A nanobody against a bacterial ABM domain protein

A methionine on a helix, close to the edge of a β-sheet, marks this site on a bacterial ABM domain-containing protein. Every structure described here, and every gain or loss of affinity, is a computed estimate rather than a measurement.

Target sequence: MAVKILIKRKFKHGNIQAASRFVINNRSGAMQQPGYISSETLRSIDDKDKILVVSMWENMEAWEAWKNSEIRKANVAELNDYLIGEAEYERYSLGLPLE

Starting nanobody: QVQLQESGGGLVQAGGSLRLSCAASGSTFSELDLGWYRQAPGKLRELVAAIDPGGSTYYADSVKGRFTISRDNAKNTVYLQMNSLKAEDTAVYYCNALEEQGWSNRRYWGQGTQVTVSS

Predicted starting complex, target first:
Amino acid sequence: MAVKILIKRKFKHGNIQAASRFVINNRSGAMQQPGYISSETLRSIDDKDKILVVSMWENMEAWEAWKNSEIRKANVAELNDYLIGEAEYERYSLGLPLE
Amino acid sequence: QVQLQESGGGLVQAGGSLRLSCAASGSTFSELDLGWYRQAPGKLRELVAAIDPGGSTYYADSVKGRFTISRDNAKNTVYLQMNSLKAEDTAVYYCNALEEQGWSNRRYWGQGTQVTVSS
């Protein structure tokens, strides 16, 4: 079952430009993974320091394989230096629960 | 929405050749990154060859010198010429397209075509 993963990041003021290559590296790495479907990188209209990444994966196993890869973990560790707090993850499947 | 349809698979003897075709619709073909992946039973899907909009190509080491990817933008078709086929090339071959618009990206897959190499 396909899943959508939302990754919410709050950057230290003015740091998005300096962190941009790590955001791009995560995007490029994800696009190469088995089970990747799509992704969007969005800037918050209301908070210039907030970025939302929305990605879609064939299943949770595909997302978790990427999330837990050494390549992603290393790049996220570098990216964390630019953030206020930690990234927030939300996971969604399509549709409404029926019954 | 990009739709991909593979053809040209089949049974071939080792040392033989096949040419796979993949017809694309639903997007500006000339702007797509295109590729061929393969998956043998019980194995992970692996990239075999890729070609970008500018014509630059990539090949997996296992197929270099034997396989050639090409594209015909007038026919919205990507090809994989497979020469000197080996038993280890037996797999389902999937056409792939990446529609890349910077911060909004989507990968599309065909349904696959079986290639079987007999010894």
């Amino acid at each position: 079952m396909a899943v959508k993963i939302l990754i919410k990041r709050k950057f230290k003021h003015g740091n998005i430009q300096a962190a941009s290559r790590f955001v791009i590296n995560n995007r490029s790495g994800a696009m190469q993974q088995p089970g990747y479907i799509s992704s969007e990188t969005l800037r918050s209209i209301d908070d210039k320091d907030k970025i939302l990444v929305v990605s879609m994966w064939e299943n949770m196993e595909a997302w978790e394989a990427w999330k837990n890869s050494e390549i992603r973990k290393a790049n996220v560790a570098e990216l964390n230096d630019y953030l206020i707090g930690e990234a927030e993850y939300e996971r969604y499947s399509l549709g409404l629960p029926l019954e | 929405q990009v739709q991909l349809q593979e053809s040209g698979g089949g049974l071939v003897q080792a040392g033989g050749s096949l040419r796979l075709s993949c017809a694309a619709s639903g997007s500006t073909f000339s702007e797509l990154d295109l590729g061929w992946y393969r998956q043998a039973p019980g194995k992970l899907r692996e990239l075999v060859a890729a070609i970008d909009p500018g014509g630059s190509t990539y090949y997996a080491d296992s197929v270099k010198g034997r396989f050639t990817i090409s594209r015909d933008n007038a026919k919205n078709t990507v090809y994989l010429q497979m020469n000197s086929l080996k038993a280890e090339d037996t797999a389902v071959y999937y056409c792939n397209a990446l529609e890349e618009q910077g911060w909004s990206n989507r990968r599309y897959w065909g349904q696959g075509t079986q290639v079987t190499v007999s010894s």

The methionine is target Met31, with Arg27 a helical turn away. The nanobody's CDR3 runs along the neighbouring strand, its Trp103, Asn105 and Arg107 (numbered sequentially along the chain) pairing backbone to backbone with target Thr41, Ser39 and Ile37. Binder Leu98 and Asn105 rest on the methionine, and framework Arg45 forms a salt bridge with target Glu58. Each round starts from the best design so far, the parent.

Round 1 puts aspartate in place of Gly54 in CDR2 and, in CDR3, isoleucine in place of Leu98 and arginine in place of Asn105. Together they are expected to enhance affinity greatly. Ile98 covers target Ala30 as well as Met31. Arg105 keeps the strand pairing but lies against target Arg27, giving up Met31 and a hydrogen bond to Tyr36, while Asp54 finds no lasting partner. The nanobody shifts, bringing its framework Tyr37 and Leu47 onto target Met31 at the cost of some CDR3 contacts. The new seating may explain the gain, though no substitution can be credited alone. All three carry forward.

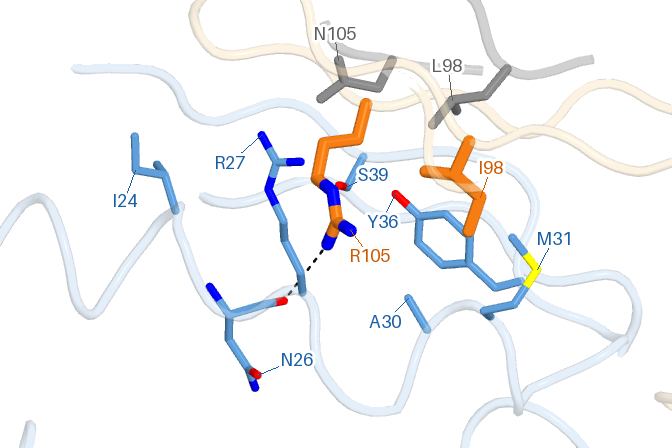
Arginine in place of Asn105 and isoleucine in place of Leu98 near target Arg27, Ala30 and Met31, with old side chains gray, new ones orange and target residues blue. Each close-up shows one of several predicted models, with close polar atoms joined by dashes; the text follows the consensus of the predictions, so the two can differ.

Round 2 tries serine in place of Pro53 in CDR2 and asparagine in place of Arg105, and is expected to reduce affinity sharply. Position 53 has no stable contact either way. Asn105 returns from target Arg27 to Met31, and binder Tyr37 and Leu47 lose their hold on that methionine, suggesting that position 105 influences how the framework sits. The parent stays.

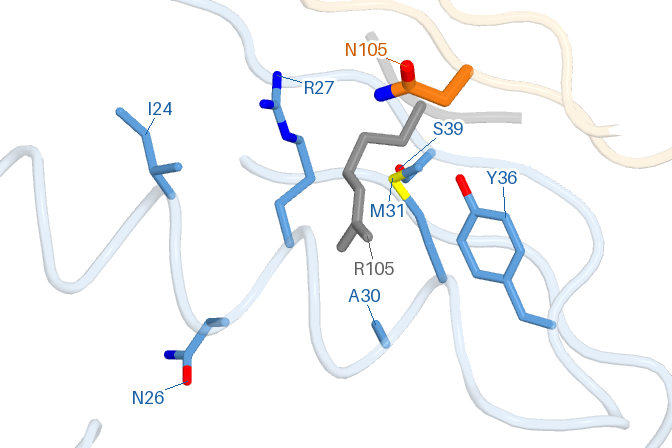
Asparagine in place of Arg105, with target Arg27, Met31, Tyr36 and Ser39.

In round 3, leucine in place of Tyr58 in CDR2 and proline in place of Arg107 are expected to reduce affinity severely. The variant cannot be placed reliably on the target. In the parent, Tyr58 only grazes target Gln32, whereas Arg107 hydrogen-bonds to the target backbone where the helix runs into a loop. Proline lacks both that side chain and the backbone NH used in strand pairing, so it is the likelier culprit.

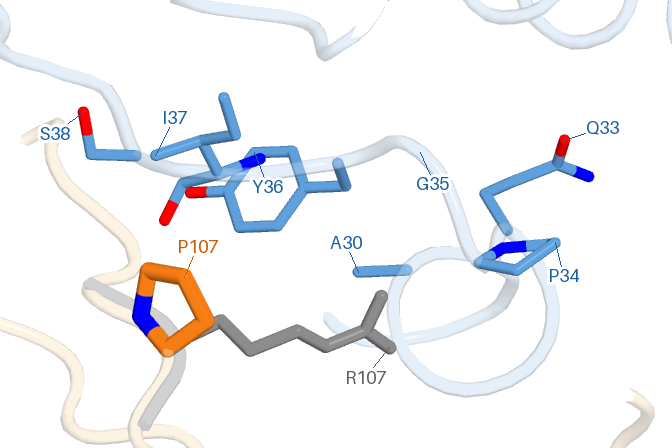
Proline in place of Arg107, laid onto the parent's pose beside target Ala30, Gln33, Tyr36 and Ile37.

Round 4 brings glutamate in place of Asp33 in CDR1, lysine in place of Ser104 and valine in place of Arg105. The set is expected to reduce affinity markedly. Glu33 remains peripheral, Lys104 gains a salt bridge to target Glu40, and Val105 sits against target Arg27, Met31 and Tyr36. However, binder Leu47 leaves the methionine, and Ile98 and Arg107 both lose target Ala30. The new contacts apparently do not repay a looser fit on the helix.

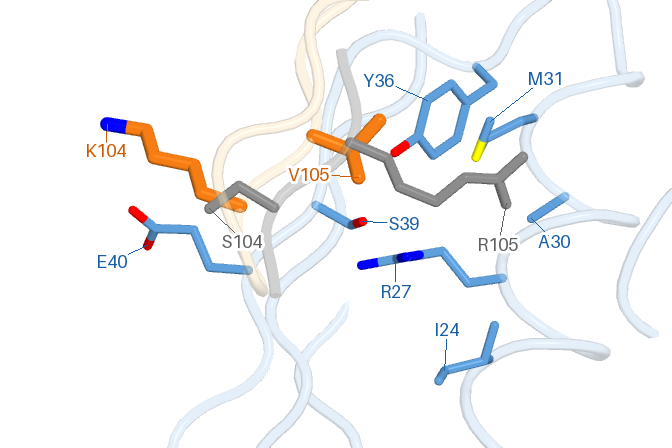
Valine in place of Arg105 and lysine in place of Ser104, with target Arg27, Met31, Tyr36 and Glu40.

With lysine in place of Tyr58 and phenylalanine in place of Ile98, round 5 is expected to reduce affinity greatly. No dependable complex emerges. The parent's Ile98 fits against target Ala30 and Met31, where a ring may be too bulky, but the lysine could also contribute.

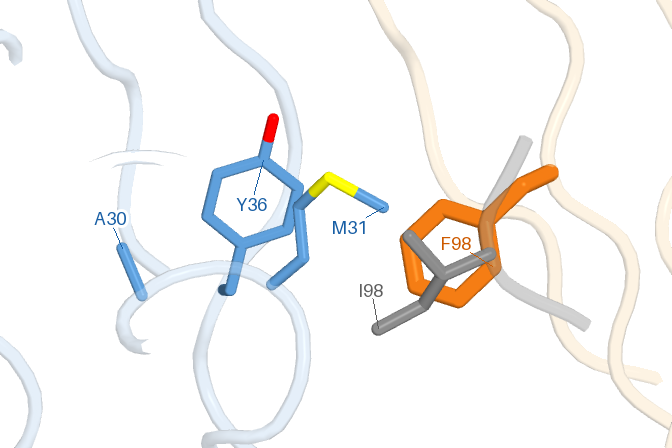
Phenylalanine in place of Ile98, with target Ala30, Met31 and Tyr36.

Round 6 combines tryptophan in place of Leu34 in CDR1, valine in place of Ile98 and histidine in place of Ser104. It too is expected to reduce affinity steeply, and its binding mode is unresolved. In the parent, Leu34 brushes target Met31, and Ser104 brushes Ser39 and Glu40. Valine would trim the packing on the helix, and tryptophan might disturb the nanobody's own core, but these effects cannot be separated.

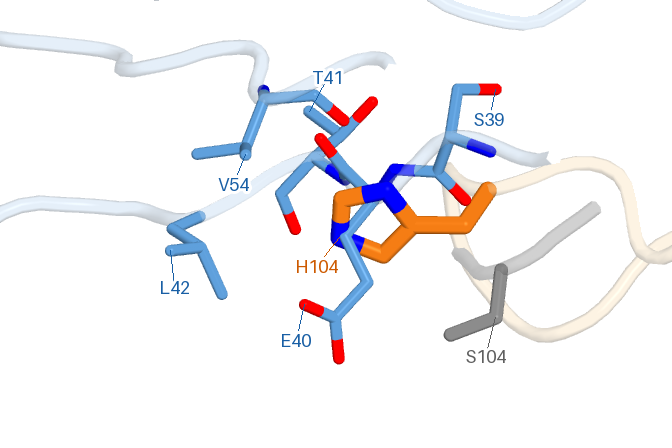
Histidine in place of Ser104, laid onto the parent's pose near target Ser39, Glu40 and Thr41.

Glutamine in place of Arg105 and methionine in place of Arg107 make up round 7, which is expected to reduce affinity heavily. The model finds no convincing placement. Both side chains remain long but lose their charge, and methionine cannot donate the hydrogen bonds that Arg107 gives the end of the target helix. Length alone seems insufficient.

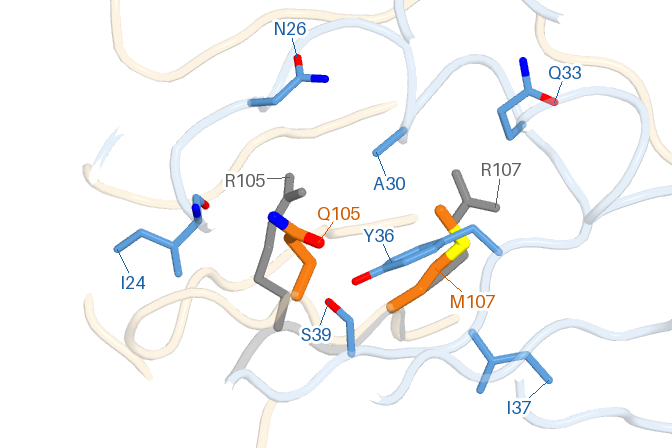
Methionine in place of Arg107 and glutamine in place of Arg105, laid onto the parent's pose with target Ala30, Gln33, Tyr36 and Ser39.

Round 8 pairs tryptophan in place of Ile98 with glutamine in place of Arg105. The pair is expected to reduce affinity drastically, again without a trustworthy structure. The replaced residues lie against target Arg27, Ala30 and Met31, so crowding by the indole, loss of the arginine, or both could spoil the fit to that helical face.

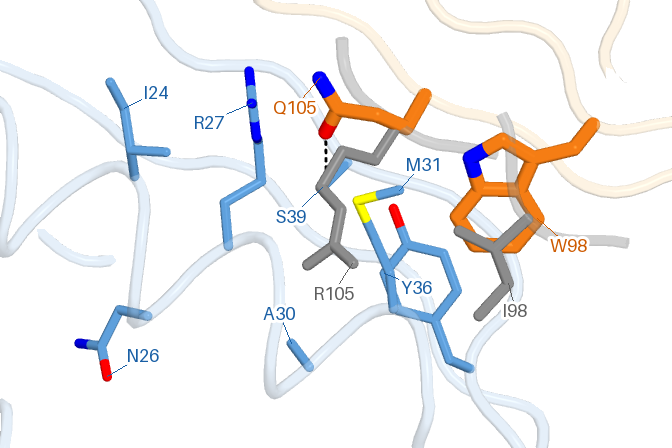
Glutamine in place of Arg105 and tryptophan in place of Ile98, with target Arg27, Ala30 and Met31.

In round 9, threonine in place of Tyr58 and tryptophan in place of Arg107 are expected to reduce affinity by a wide margin. The docking is uncertain. Tyr58 has little contact to lose, so suspicion falls on the rigid indole, which cannot offer the target backbone the fan of hydrogen bonds that arginine does.

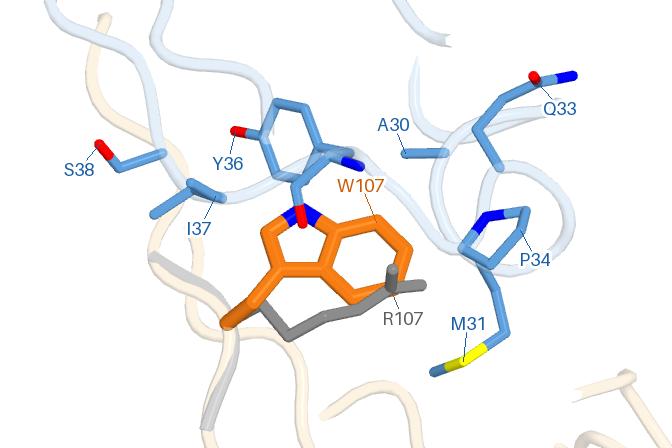
Tryptophan in place of Arg107, laid onto the parent's pose with target Met31, Gln33, Pro34 and Ile37.

Round 10 puts histidine in place of Ile98 and methionine in place of Glu100, and is expected to reduce affinity strongly. There is no reliable pose to inspect. Histidine brings a polar ring to a hydrophobic contact, and methionine cannot keep the salt bridge from Glu100 to target Arg27. Either could matter, and the round 1 design remains the parent.

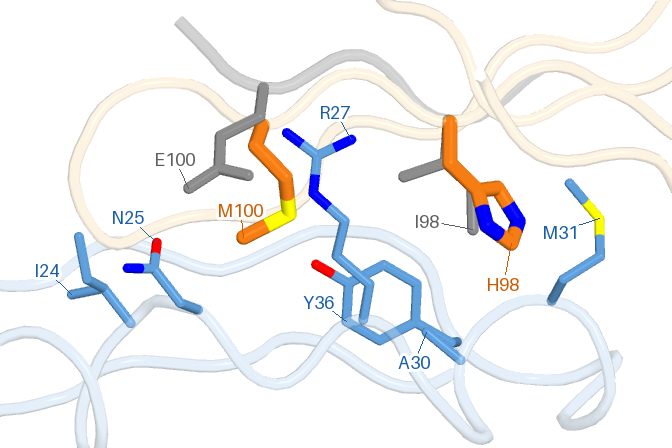
Histidine in place of Ile98 and methionine in place of Glu100, laid onto the parent's pose with target Arg27, Ala30 and Met31.

Round 11 tries serine in place of Pro53 and tyrosine in place of Trp103, a combination expected to enhance affinity. Tyr103 gives up target Ser20 but keeps both the packing and the backbone pairing with Thr41, so a smaller aromatic seems sufficient. Ser53 comes just within reach of target Arg27, and binder Arg105 gains packing against target Tyr36. Both substitutions enter the parent. Since serine is tolerated here, the loss in round 2 probably comes from Asn105.

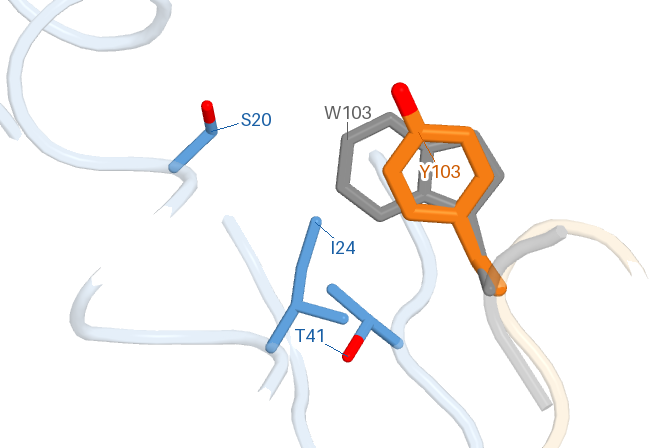
Tyrosine in place of Trp103, with target Ser20, Ile24 and Thr41.

Round 12 introduces tyrosine in place of Asp33, asparagine in place of Ser53 and arginine in place of Ser104. These are expected to reduce affinity greatly. In this parent Asp33 forms a salt bridge with target Arg27. Tyr33 hydrogen-bonds to that arginine and lies against it and Met31, but offers no countercharge. Asn53 still only grazes it, while Arg104 gains a salt bridge to target Glu40. Pairing with Arg27 may be the more valuable, although the contacts do not fully explain so large a loss.

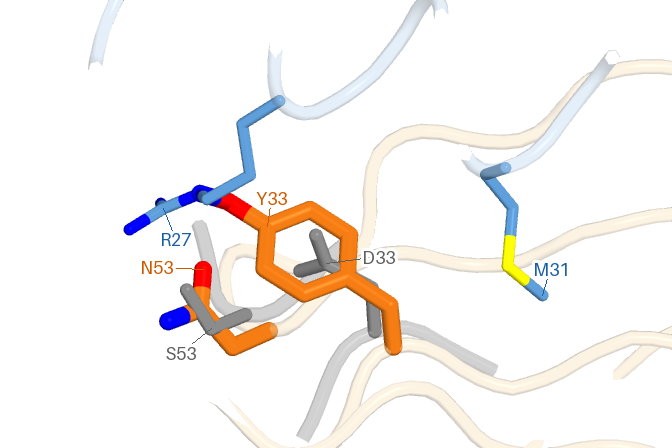
Tyrosine in place of Asp33 and asparagine in place of Ser53, with target Arg27 and Met31.

In round 13, isoleucine in place of Tyr58 and threonine in place of Asn96, at the base of CDR3, are expected to enhance affinity. Thr96 settles against target Met31, which asparagine hardly reaches, and its methyl group plausibly suits that nonpolar side chain. Ile58 only skims target Ser28 and Gln32. Binder Tyr37 adds a hydrogen bond to the backbone of target Gln32, and Arg107 gains packing against target Ile37. Both substitutions are kept, with their separate shares unknown.

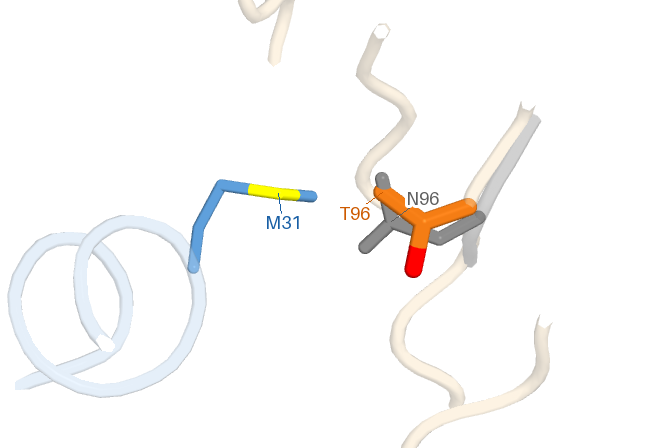
Threonine in place of Asn96, with target Met31.

Round 14 restores tyrosine in place of Ile58 and asparagine in place of Arg105, which is expected to reduce affinity sharply. Tyr58 makes no persistent contact. The parent's Arg105 lies along target Arg27 and Tyr36 and hydrogen-bonds to the backbone of Ile24, whereas asparagine falls back onto Met31. The nanobody moves, its Asp33 loses the salt bridge, and its Tyr37 lets go of target Met31 and Pro34. As in round 2, asparagine here appears to unseat the framework.

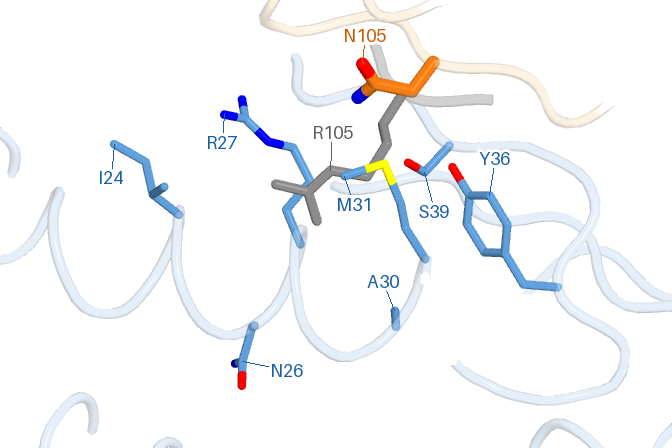
Asparagine in place of Arg105, with target Ile24, Arg27, Met31 and Tyr36.

With asparagine in place of Arg105 and glycine in place of Arg107, round 15 is expected to reduce affinity severely. No credible complex is predicted. The side chains that hydrogen-bond to the target backbone at Ile24 and around Met31 are both gone, and glycine may also loosen the CDR3 strand.

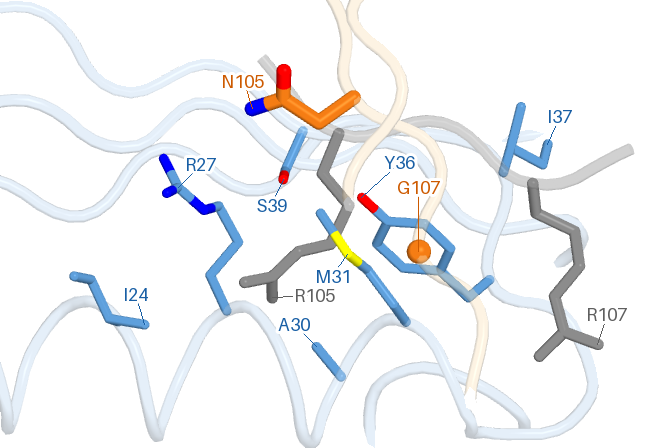
Asparagine in place of Arg105 and glycine in place of Arg107, with target Ile24, Arg27, Met31 and Ile37.

Round 16 combines tyrosine in place of Asp33, asparagine in place of Ser104 and isoleucine in place of Arg105. It is expected to reduce affinity greatly, and leaves the pose undetermined. Ser104 has little contact to lose, but Asp33 and Arg105 both engage target Arg27, so replacing them together probably undermines that side of the interface.

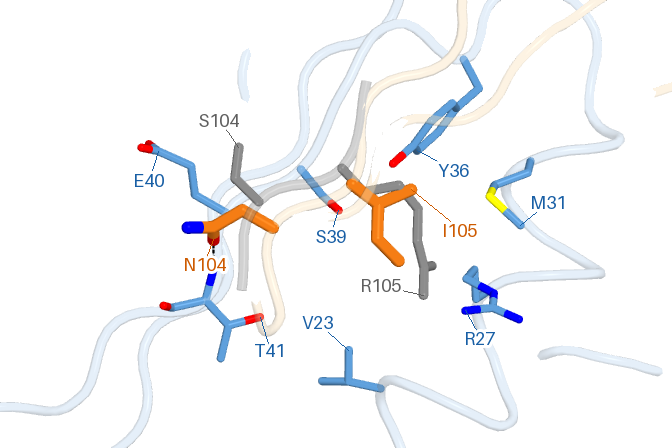
Isoleucine in place of Arg105 and asparagine in place of Ser104, with target Arg27, Tyr36, Ser39 and Glu40.

The best design is therefore the one from round 13, which is expected to enhance affinity greatly over the start and has a confidently modelled interface. It carries Ser53, Asp54, Ile58, Thr96, Ile98, Tyr103 and Arg105.

Final nanobody: QVQLQESGGGLVQAGGSLRLSCAASGSTFSELDLGWYRQAPGKLRELVAAIDSDGSTIYADSVKGRFTISRDNAKNTVYLQMNSLKAEDTAVYYCTAIEEQGYSRRRYWGQGTQVTVSS

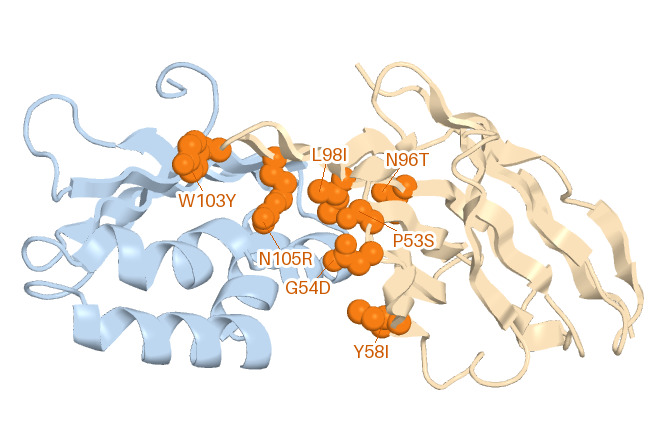
The whole final complex, with the target pale blue, the nanobody pale orange and the side chains that differ from the start as orange spheres.

The predictions favor a binder that pairs CDR3 with the target strand from Ile37 to Thr41 while enclosing Met31. Along that strand they favor tyrosine at binder position 103, arginine at 105 to lie along target Arg27 and Tyr36, and arginine at 107 to hydrogen-bond to the end of the helix. Around the methionine they favor compact side chains, the binder's Ala50, Thr96 and Ile98, with framework Tyr37 and Leu47 seated alongside. Target Arg27 is best met by the binder's acidic Asp33 and a hydrogen bond from its small, polar Ser53.

The predictions argue against replacing binder Arg105 or Arg107, putting a ring or a shorter side chain at 98, or trading Asp33 for tyrosine, and a salt bridge from position 104 to target Glu40 rescues neither design that makes it. Because the substitutions always come in groups, these preferences are inferences, firmest where the same pattern recurs.